Mutating a nanobody against ClgR

The target was the protease systems regulator ClgR: MVLMRHEIGDVLRDYRLQRGKTLRQVAGRANVALGYLSEIERGQKEASSEVLQSIAEALESPLSEILIEVGERLSMFEELTPVSNVPDTLPDELYRDLGPVGASQR

The starting nanobody, numbered sequentially rather than by an antibody scheme, was: QVQLVESGGGLVQAGGSLRLSCAASGFTFSNSNMYWYRQAPGKEREWVAAILYDGNEQEYADSVKGRFTISRDNAKNTVYLQMNSLKPEDTAVYYCYVIYGGDYWGQGTQVTVSA

Every structure and effect described here came from computational prediction, and none was measured.

The first design changed the nanobody's tyrosine 35 to leucine, and its computed binding was much weaker than that of the starting sequence, the first incumbent. Tyr35, in the CDR1 loop, had rested against the target's Glu39 and hydrogen bonded to it. Leucine is shorter and has no hydroxyl to offer a carboxylate, which may be why the model could not place this variant with confidence.

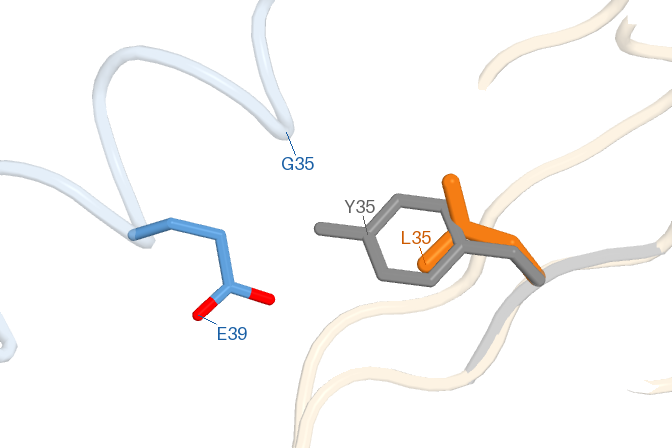
Tyrosine 35 to leucine, overlaid on the earlier pose near target Gly35 and Glu39, with the old side chain gray, the new one orange and target residues blue. Throughout, dashed lines are the polar contacts of just the one model drawn; the description keeps to bonds found in a majority of the models.

When tyrosine 35 to arginine was introduced instead, predicted binding was greatly weakened, and no reliable pose emerged. Arginine could in principle pair with the target's Glu39, but opposite charge was not enough. Together with the leucine result, this suggested that the site needs tyrosine's combination of a rigid ring and a well-placed hydrogen bond donor.

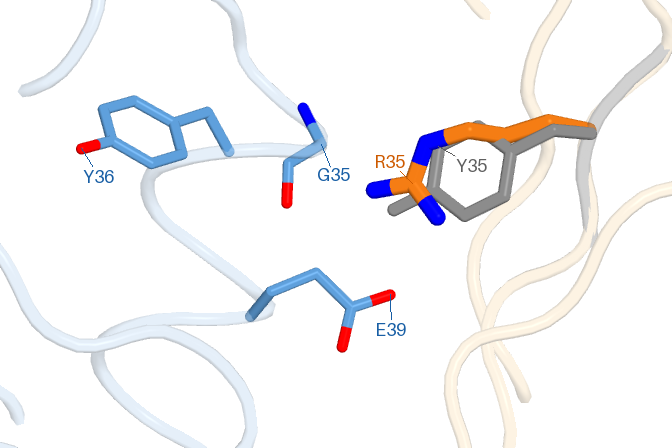
Tyrosine 35 to arginine, overlaid on the earlier pose near target Tyr36 and Glu39.

With tyrosine 53 to histidine and glutamate 59 to phenylalanine, both in CDR2, modelled binding strength seemed far lower than the incumbent's. Tyr53 had lain against the target's Arg42, while Glu59 had hydrogen bonded to the backbone of target Leu34 and Gly35. Histidine offers a smaller ring and phenylalanine cannot make those bonds, so either could have left the pose as uncertain as it was.

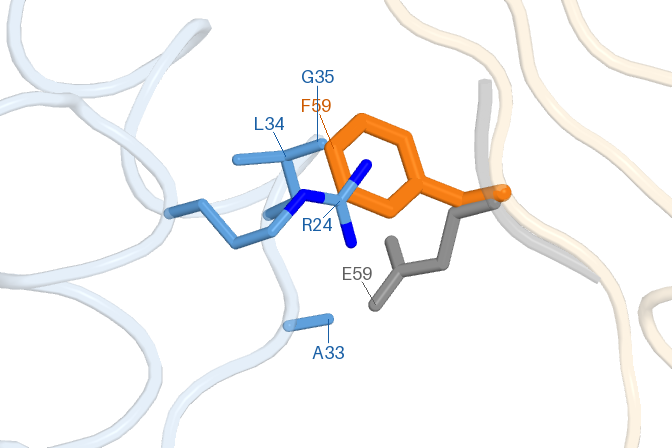
Glutamate 59 to phenylalanine, overlaid on the earlier pose near target Arg24, Leu34 and Gly35.

Leucine 52 to aspartate with glutamate 57 to tyrosine gave a much worse predicted binder. In CDR2, Leu52 had nestled against the target's Leu34 and Ser38, and Glu57 had formed a salt bridge with target Arg24. The pair put a charge at a greasy contact and removed one from an ionic contact. No dependable pose remained to show which mattered more.

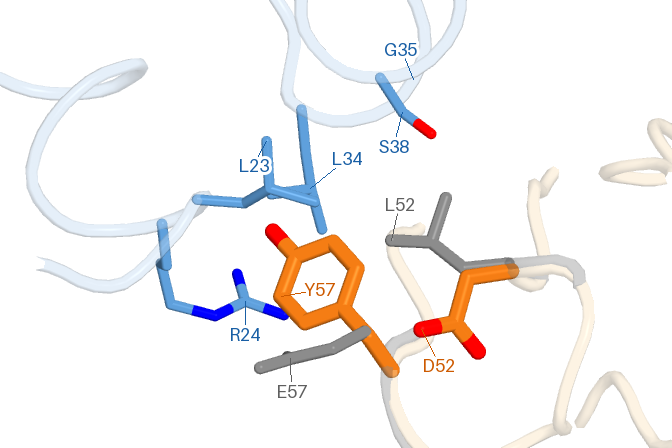
Leucine 52 to aspartate and glutamate 57 to tyrosine, overlaid on the earlier pose near target Arg24, Leu34 and Ser38.

For asparagine 33 to tyrosine plus tyrosine 53 to serine, the predicted outcome was a large loss of affinity, with no trustworthy pose. Asn33, in CDR1, had hydrogen bonded to Ser38 and Glu39 on a target helix. A bulky ring might not fit there, and serine would give up most of the surface that Tyr53 presented to target Arg42.

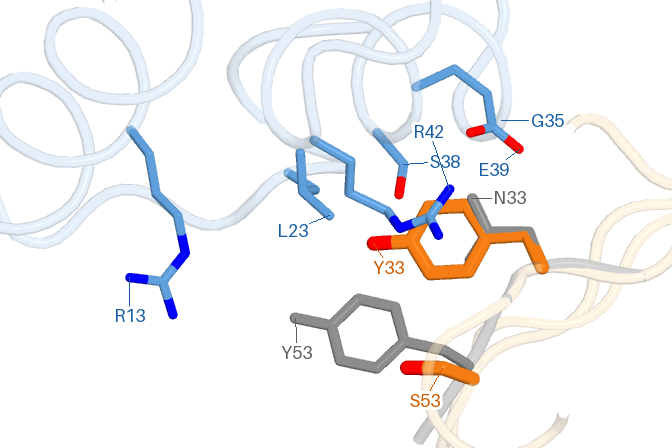
Asparagine 33 to tyrosine and tyrosine 53 to serine, overlaid on the earlier pose near target Ser38, Glu39 and Arg42.

Glutamine 58 to glutamate with isoleucine 99 to serine was computed to bind more tightly, and became the incumbent. Position 58, in CDR2, kept its backbone hydrogen bond to the target's Arg24. In CDR3, Ile99 had pressed against target Glu39, Gln44 and Lys45, whereas Ser99 only grazed Lys45.

The pose also shifted. The backbone of the nanobody's Asn31 gained a hydrogen bond to target Gln44, and its Asn33 gained bonds to target Arg42 and the Gly35 backbone. Bonds from the nanobody's Glu59 to the target's Gly35 backbone, and from its Gly101 to target Gln44, were lost. A small polar residue may suit this polar patch, and added negative charge may suit Arg24, but neither mutation was tested alone.

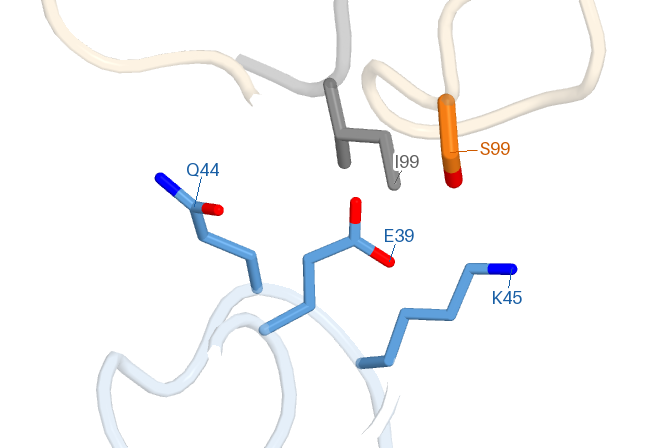
Isoleucine 99 to serine, with target Glu39, Gln44 and Lys45.

When leucine 52 to serine and glutamate 58 to threonine were introduced into this new incumbent, predicted binding fell sharply and the pose became uncertain. Serine offers little to replace leucine's packing on the target's Leu34 and Ser38. Threonine could still bond to target Arg24 through its backbone, but lacks the negative charge. Either loss may have contributed.

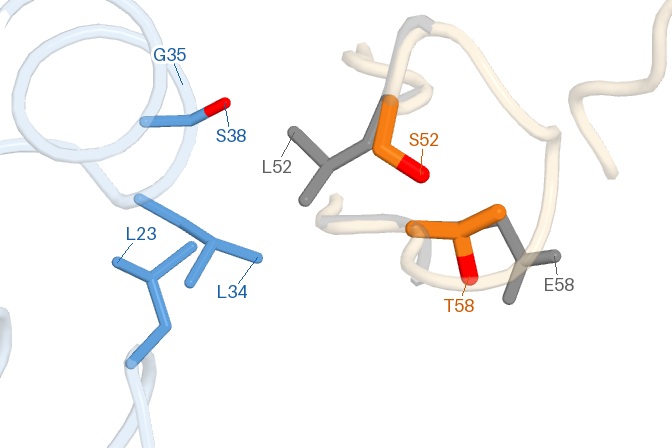
Leucine 52 to serine and glutamate 58 to threonine, overlaid on the earlier pose near target Leu34 and Ser38.

Binding of the tyrosine 35 to phenylalanine and glutamate 59 to isoleucine variant seemed far weaker in the model, which found no convincing placement. Phenylalanine lacks the hydroxyl that bonded to the target's Glu39, and isoleucine cannot replace glutamate's bond to the backbone of target Leu34. This fitted a need for the Tyr35 hydroxyl without isolating it.

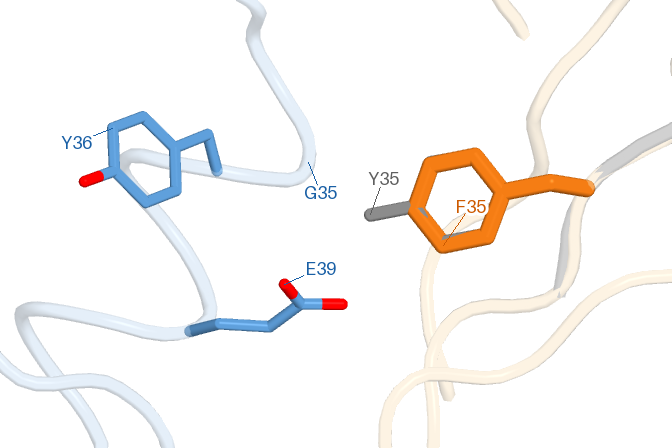
Tyrosine 35 to phenylalanine, overlaid on the earlier pose near target Tyr36 and Glu39.

Glutamate 59 to aspartate, alone, gave a better predicted binder and was carried forward. Glu59 had touched the target's Leu34 and bonded to its backbone, while the shorter Asp59 only brushed Leu34 and Arg24. The nanobody's Asn33 also stopped packing against target Glu39. These lost contacts did not explain the gain, though aspartate may keep a useful charge near Arg24 with less crowding.

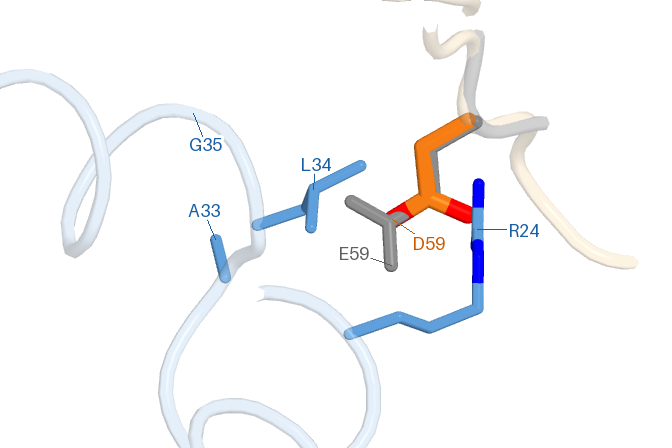
Glutamate 59 to aspartate, with target Arg24, Leu34 and Gly35.

For leucine 52 to phenylalanine, the predicted outcome was a large loss of affinity. The ring kept leucine's contacts with the target's Leu34 and Ser38 and also reached Leu23 and Gly35. New hydrogen bonds ran from the nanobody's Ser32 and Ser99 backbone to target Arg42, and from its Tyr53 to target Arg13. However, the Asn31 backbone lost its bond to target Gln44, and Asn33 its bond to the target's Gly35 backbone. The larger side chain may have nudged CDR1 out of a better fit.

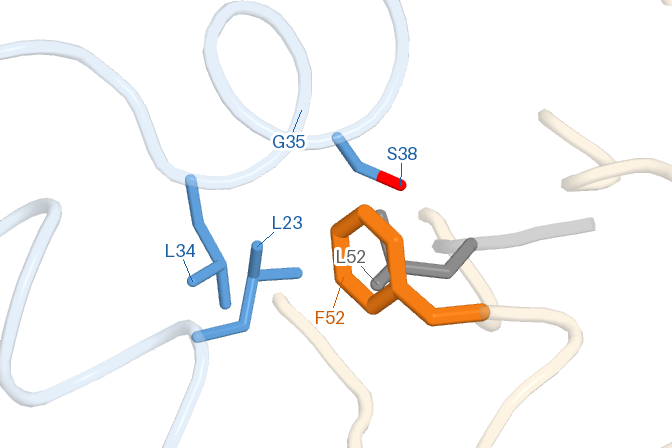
Leucine 52 to phenylalanine, with target Leu23, Leu34, Gly35 and Ser38.

Glutamate 58 to arginine with aspartate 59 back to glutamate was computed to bind much more weakly. Arg58 kept the backbone bond to the target's Arg24, Glu59 recovered its packing and backbone contact at target Leu34, and the nanobody's Glu57 now touched Leu34 too. The contacts gave no reason for the drop. A positive charge near Arg24 may have hurt, but the design also undid an earlier gain.

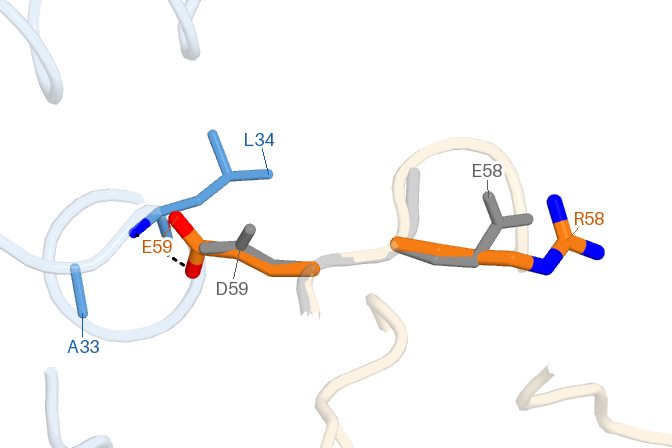
Aspartate 59 to glutamate and glutamate 58 to arginine near target Ala33 and Leu34, with the old binder overlaid on the new pose.

When serine 32 to tyrosine and glutamate 57 to aspartate were introduced, predicted binding improved, and this design became the incumbent. Ser32, in CDR1, had hardly reached the target's Arg42, whereas Tyr32 lay against Gln44 in a target loop. Asp57 preserved the salt bridge to target Arg24, although the nanobody's Asn33 lost its hydrogen bond to target Glu39. The new ring contact or the shorter, less flexible acid could each have helped.

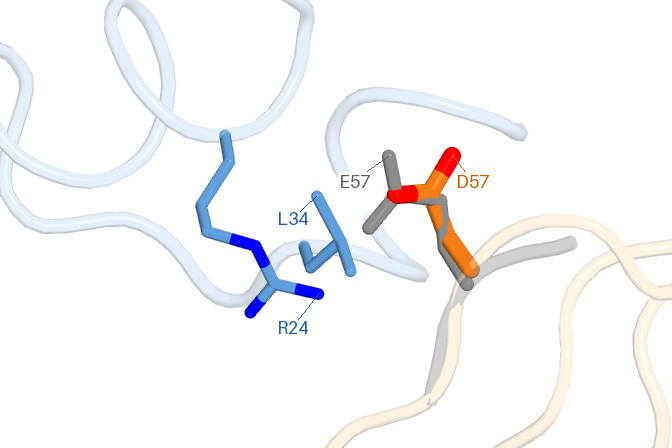
Glutamate 57 to aspartate, with target Arg24 and Leu34.

Modelled binding strength for the asparagine 33 to aspartate variant seemed far below the incumbent's, and its pose was unreliable. Asn33 had been bonding to the target's Ser38 and Gly35 backbone. Aspartate is nearly the same shape, but cannot donate a hydrogen bond and brings a negative charge close to target Glu39. That pointed to a need for the neutral amide.

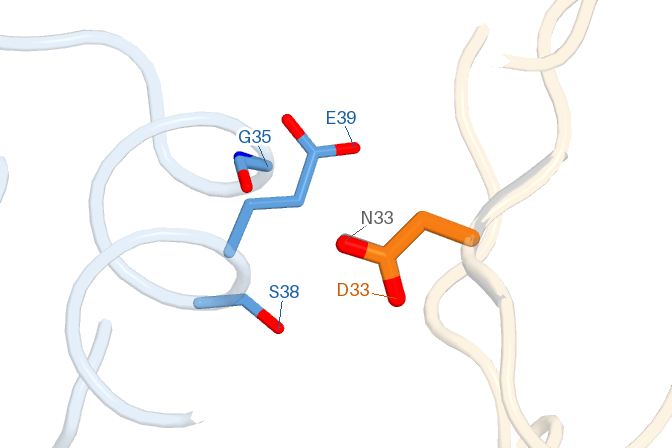
Asparagine 33 to aspartate, overlaid on the earlier pose near target Gly35, Ser38 and Glu39.

Aspartate 59 to leucine with serine 99 to histidine made a much worse predicted binder, without a credible pose. In the incumbent, Ser99 hydrogen bonded to the target's Lys45, and Asp59 sat lightly against target Arg24 and Leu34. Histidine may have been too bulky beside the lysine, while leucine removed a charge near the arginine. The effects could not be separated.

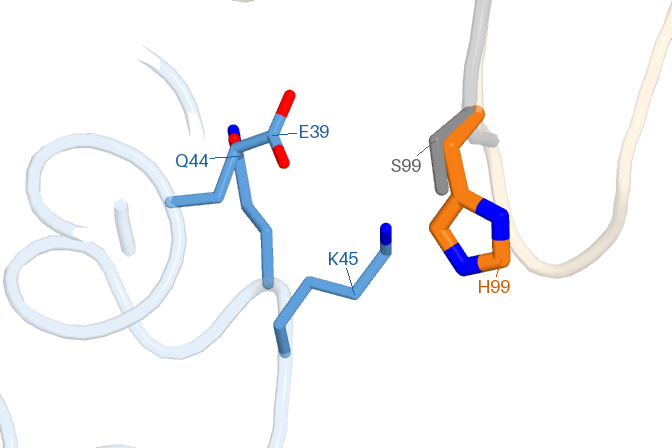
Serine 99 to histidine, overlaid on the earlier pose near target Glu39, Gln44 and Lys45.

For tyrosine 53 to glutamine, the predicted outcome was a loss of affinity, clear but not drastic. The incumbent's Tyr53 both packed against the target's Arg42 and hydrogen bonded to it. Gln53 kept only the packing, and the nanobody's Ser99 lost its bond to target Lys45. A broad aromatic ring with a hydroxyl probably partners arginine better than a flexible amide does.

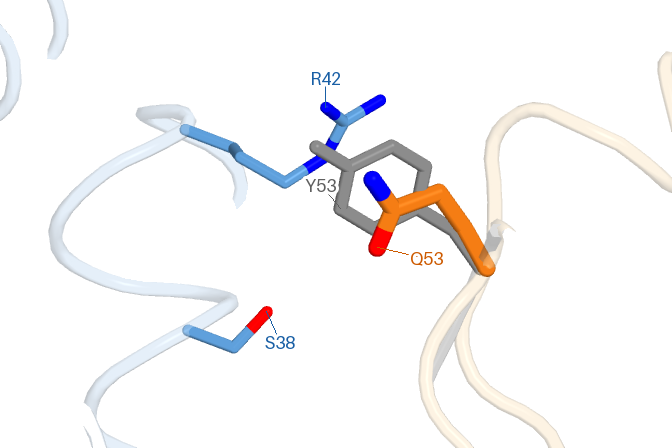
Tyrosine 53 to glutamine, with target Ser38 and Arg42.

Asparagine 33 to glutamate with glutamate 58 to threonine was computed to bind far more weakly, and could not be placed reliably. Like aspartate, Glu33 replaced the amide that bonded to the target's Gly35 and Ser38 with an acid near target Glu39. Threonine also removed a charge from the position bonded to target Arg24, so the blame may have been shared.

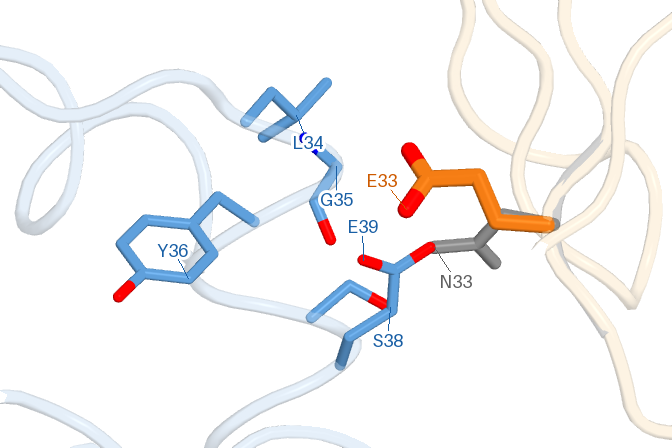
Asparagine 33 to glutamate, overlaid on the earlier pose near target Gly35, Ser38 and Glu39.

When leucine 52 to tyrosine was introduced, predicted binding was severely weakened and the pose was left in doubt. Like phenylalanine, tyrosine put a large ring where leucine had fitted against the target's Leu34 and Ser38. Both rings were tested without other mutations, which strengthened the inference that space here is limited.

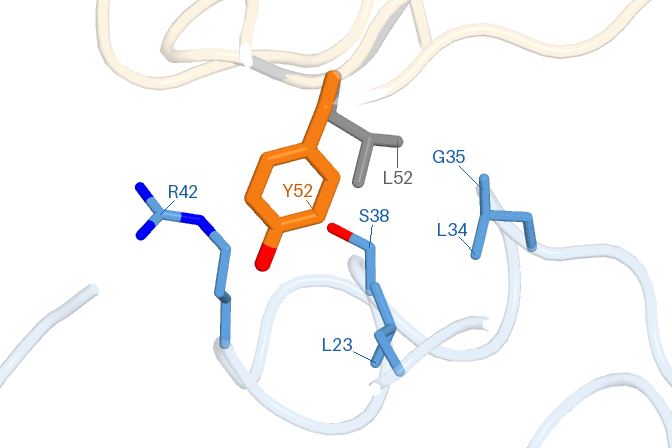
Leucine 52 to tyrosine, overlaid on the earlier pose near target Leu23, Leu34 and Ser38.

The leucine 52 to arginine and aspartate 57 to leucine variant seemed far weaker than the incumbent in predicted binding, with no settled pose. Arginine brought a long, charged side chain to the nonpolar contact at the target's Leu34, and leucine could not keep the salt bridge to target Arg24. Either change could account for the result.

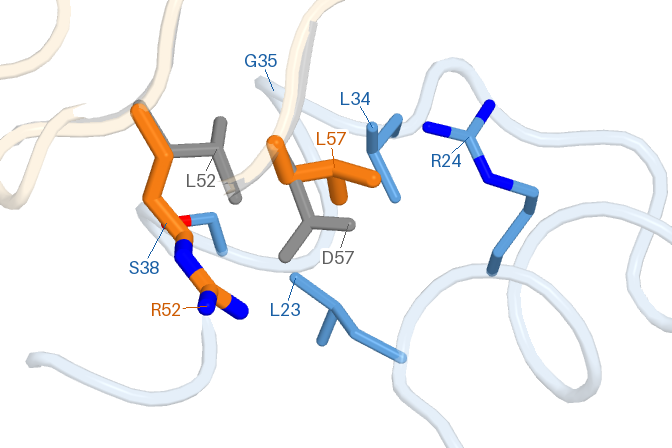
Leucine 52 to arginine and aspartate 57 to leucine, overlaid on the earlier pose near target Arg24, Leu34 and Ser38.

Tyrosine 32 to phenylalanine with asparagine 33 to aspartate gave a much worse predicted binder, whose placement was uncertain. Phenylalanine retained the ring that had rested on the target's Gln44, while aspartate removed the amide that bonded to target Gly35 and Ser38. Since Asp33 alone had already caused a large predicted loss, this said little about the Tyr32 hydroxyl.

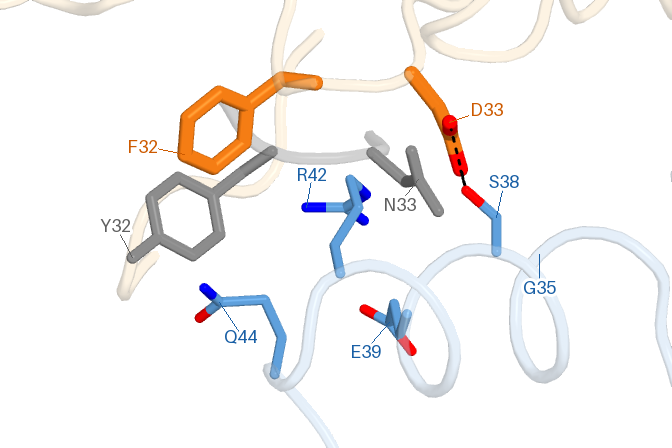
Asparagine 33 to aspartate and tyrosine 32 to phenylalanine, with target Gly35, Ser38, Glu39, Arg42 and Gln44.

The best design overall carried serine 32 to tyrosine, glutamate 57 to aspartate, glutamine 58 to glutamate, glutamate 59 to aspartate and isoleucine 99 to serine. It had a confidently modelled interface and was predicted to bind far better than the starting nanobody.

Its sequence was: QVQLVESGGGLVQAGGSLRLSCAASGFTFSNYNMYWYRQAPGKEREWVAAILYDGNDEDYADSVKGRFTISRDNAKNTVYLQMNSLKPEDTAVYYCYVSYGGDYWGQGTQVTVSA

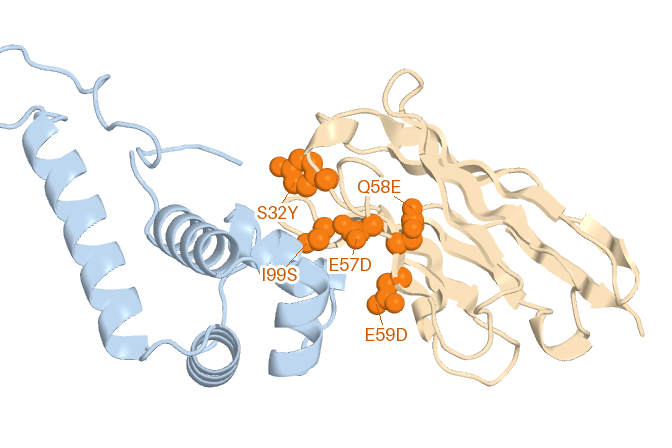
The whole final complex, with the target pale blue, the nanobody pale orange and the side chains that differ from the start as orange spheres.

Along ClgR's helical surface from Leu34 to Arg42, the predictions favored keeping the nanobody's original side chains. These were Asn33 as a neutral amide for target Gly35 and Ser38, Tyr35 as a hydrogen bond donor to target Glu39, Leu52 as a medium-sized nonpolar partner for target Leu34 and Ser38, and Tyr53 as a ring and hydroxyl for target Arg42.

Around the target's Arg24, they favored an acidic stretch of CDR2, with Asp57 making the salt bridge, Glu58 bonding through its backbone and a short Asp59 alongside. At the target's loop, they favored Tyr32 against Gln44 and a small, polar Ser99 by Lys45, with the nanobody's Asn31 backbone bonding to target Arg42 and Gln44. Of the retained mutations, only Asp59 was tested alone, so the others were supported as pairs.

The predictions argued against an acid at nanobody position 33, a large ring at 52, and replacing the tyrosines at 35 or 53. Less directly, they disfavored removing negative charge from positions 57 to 59. They also gave no reason to chase contacts for their own sake, since Phe52 touched more of the target and fared far worse, while Asp59 touched it only lightly and fared better.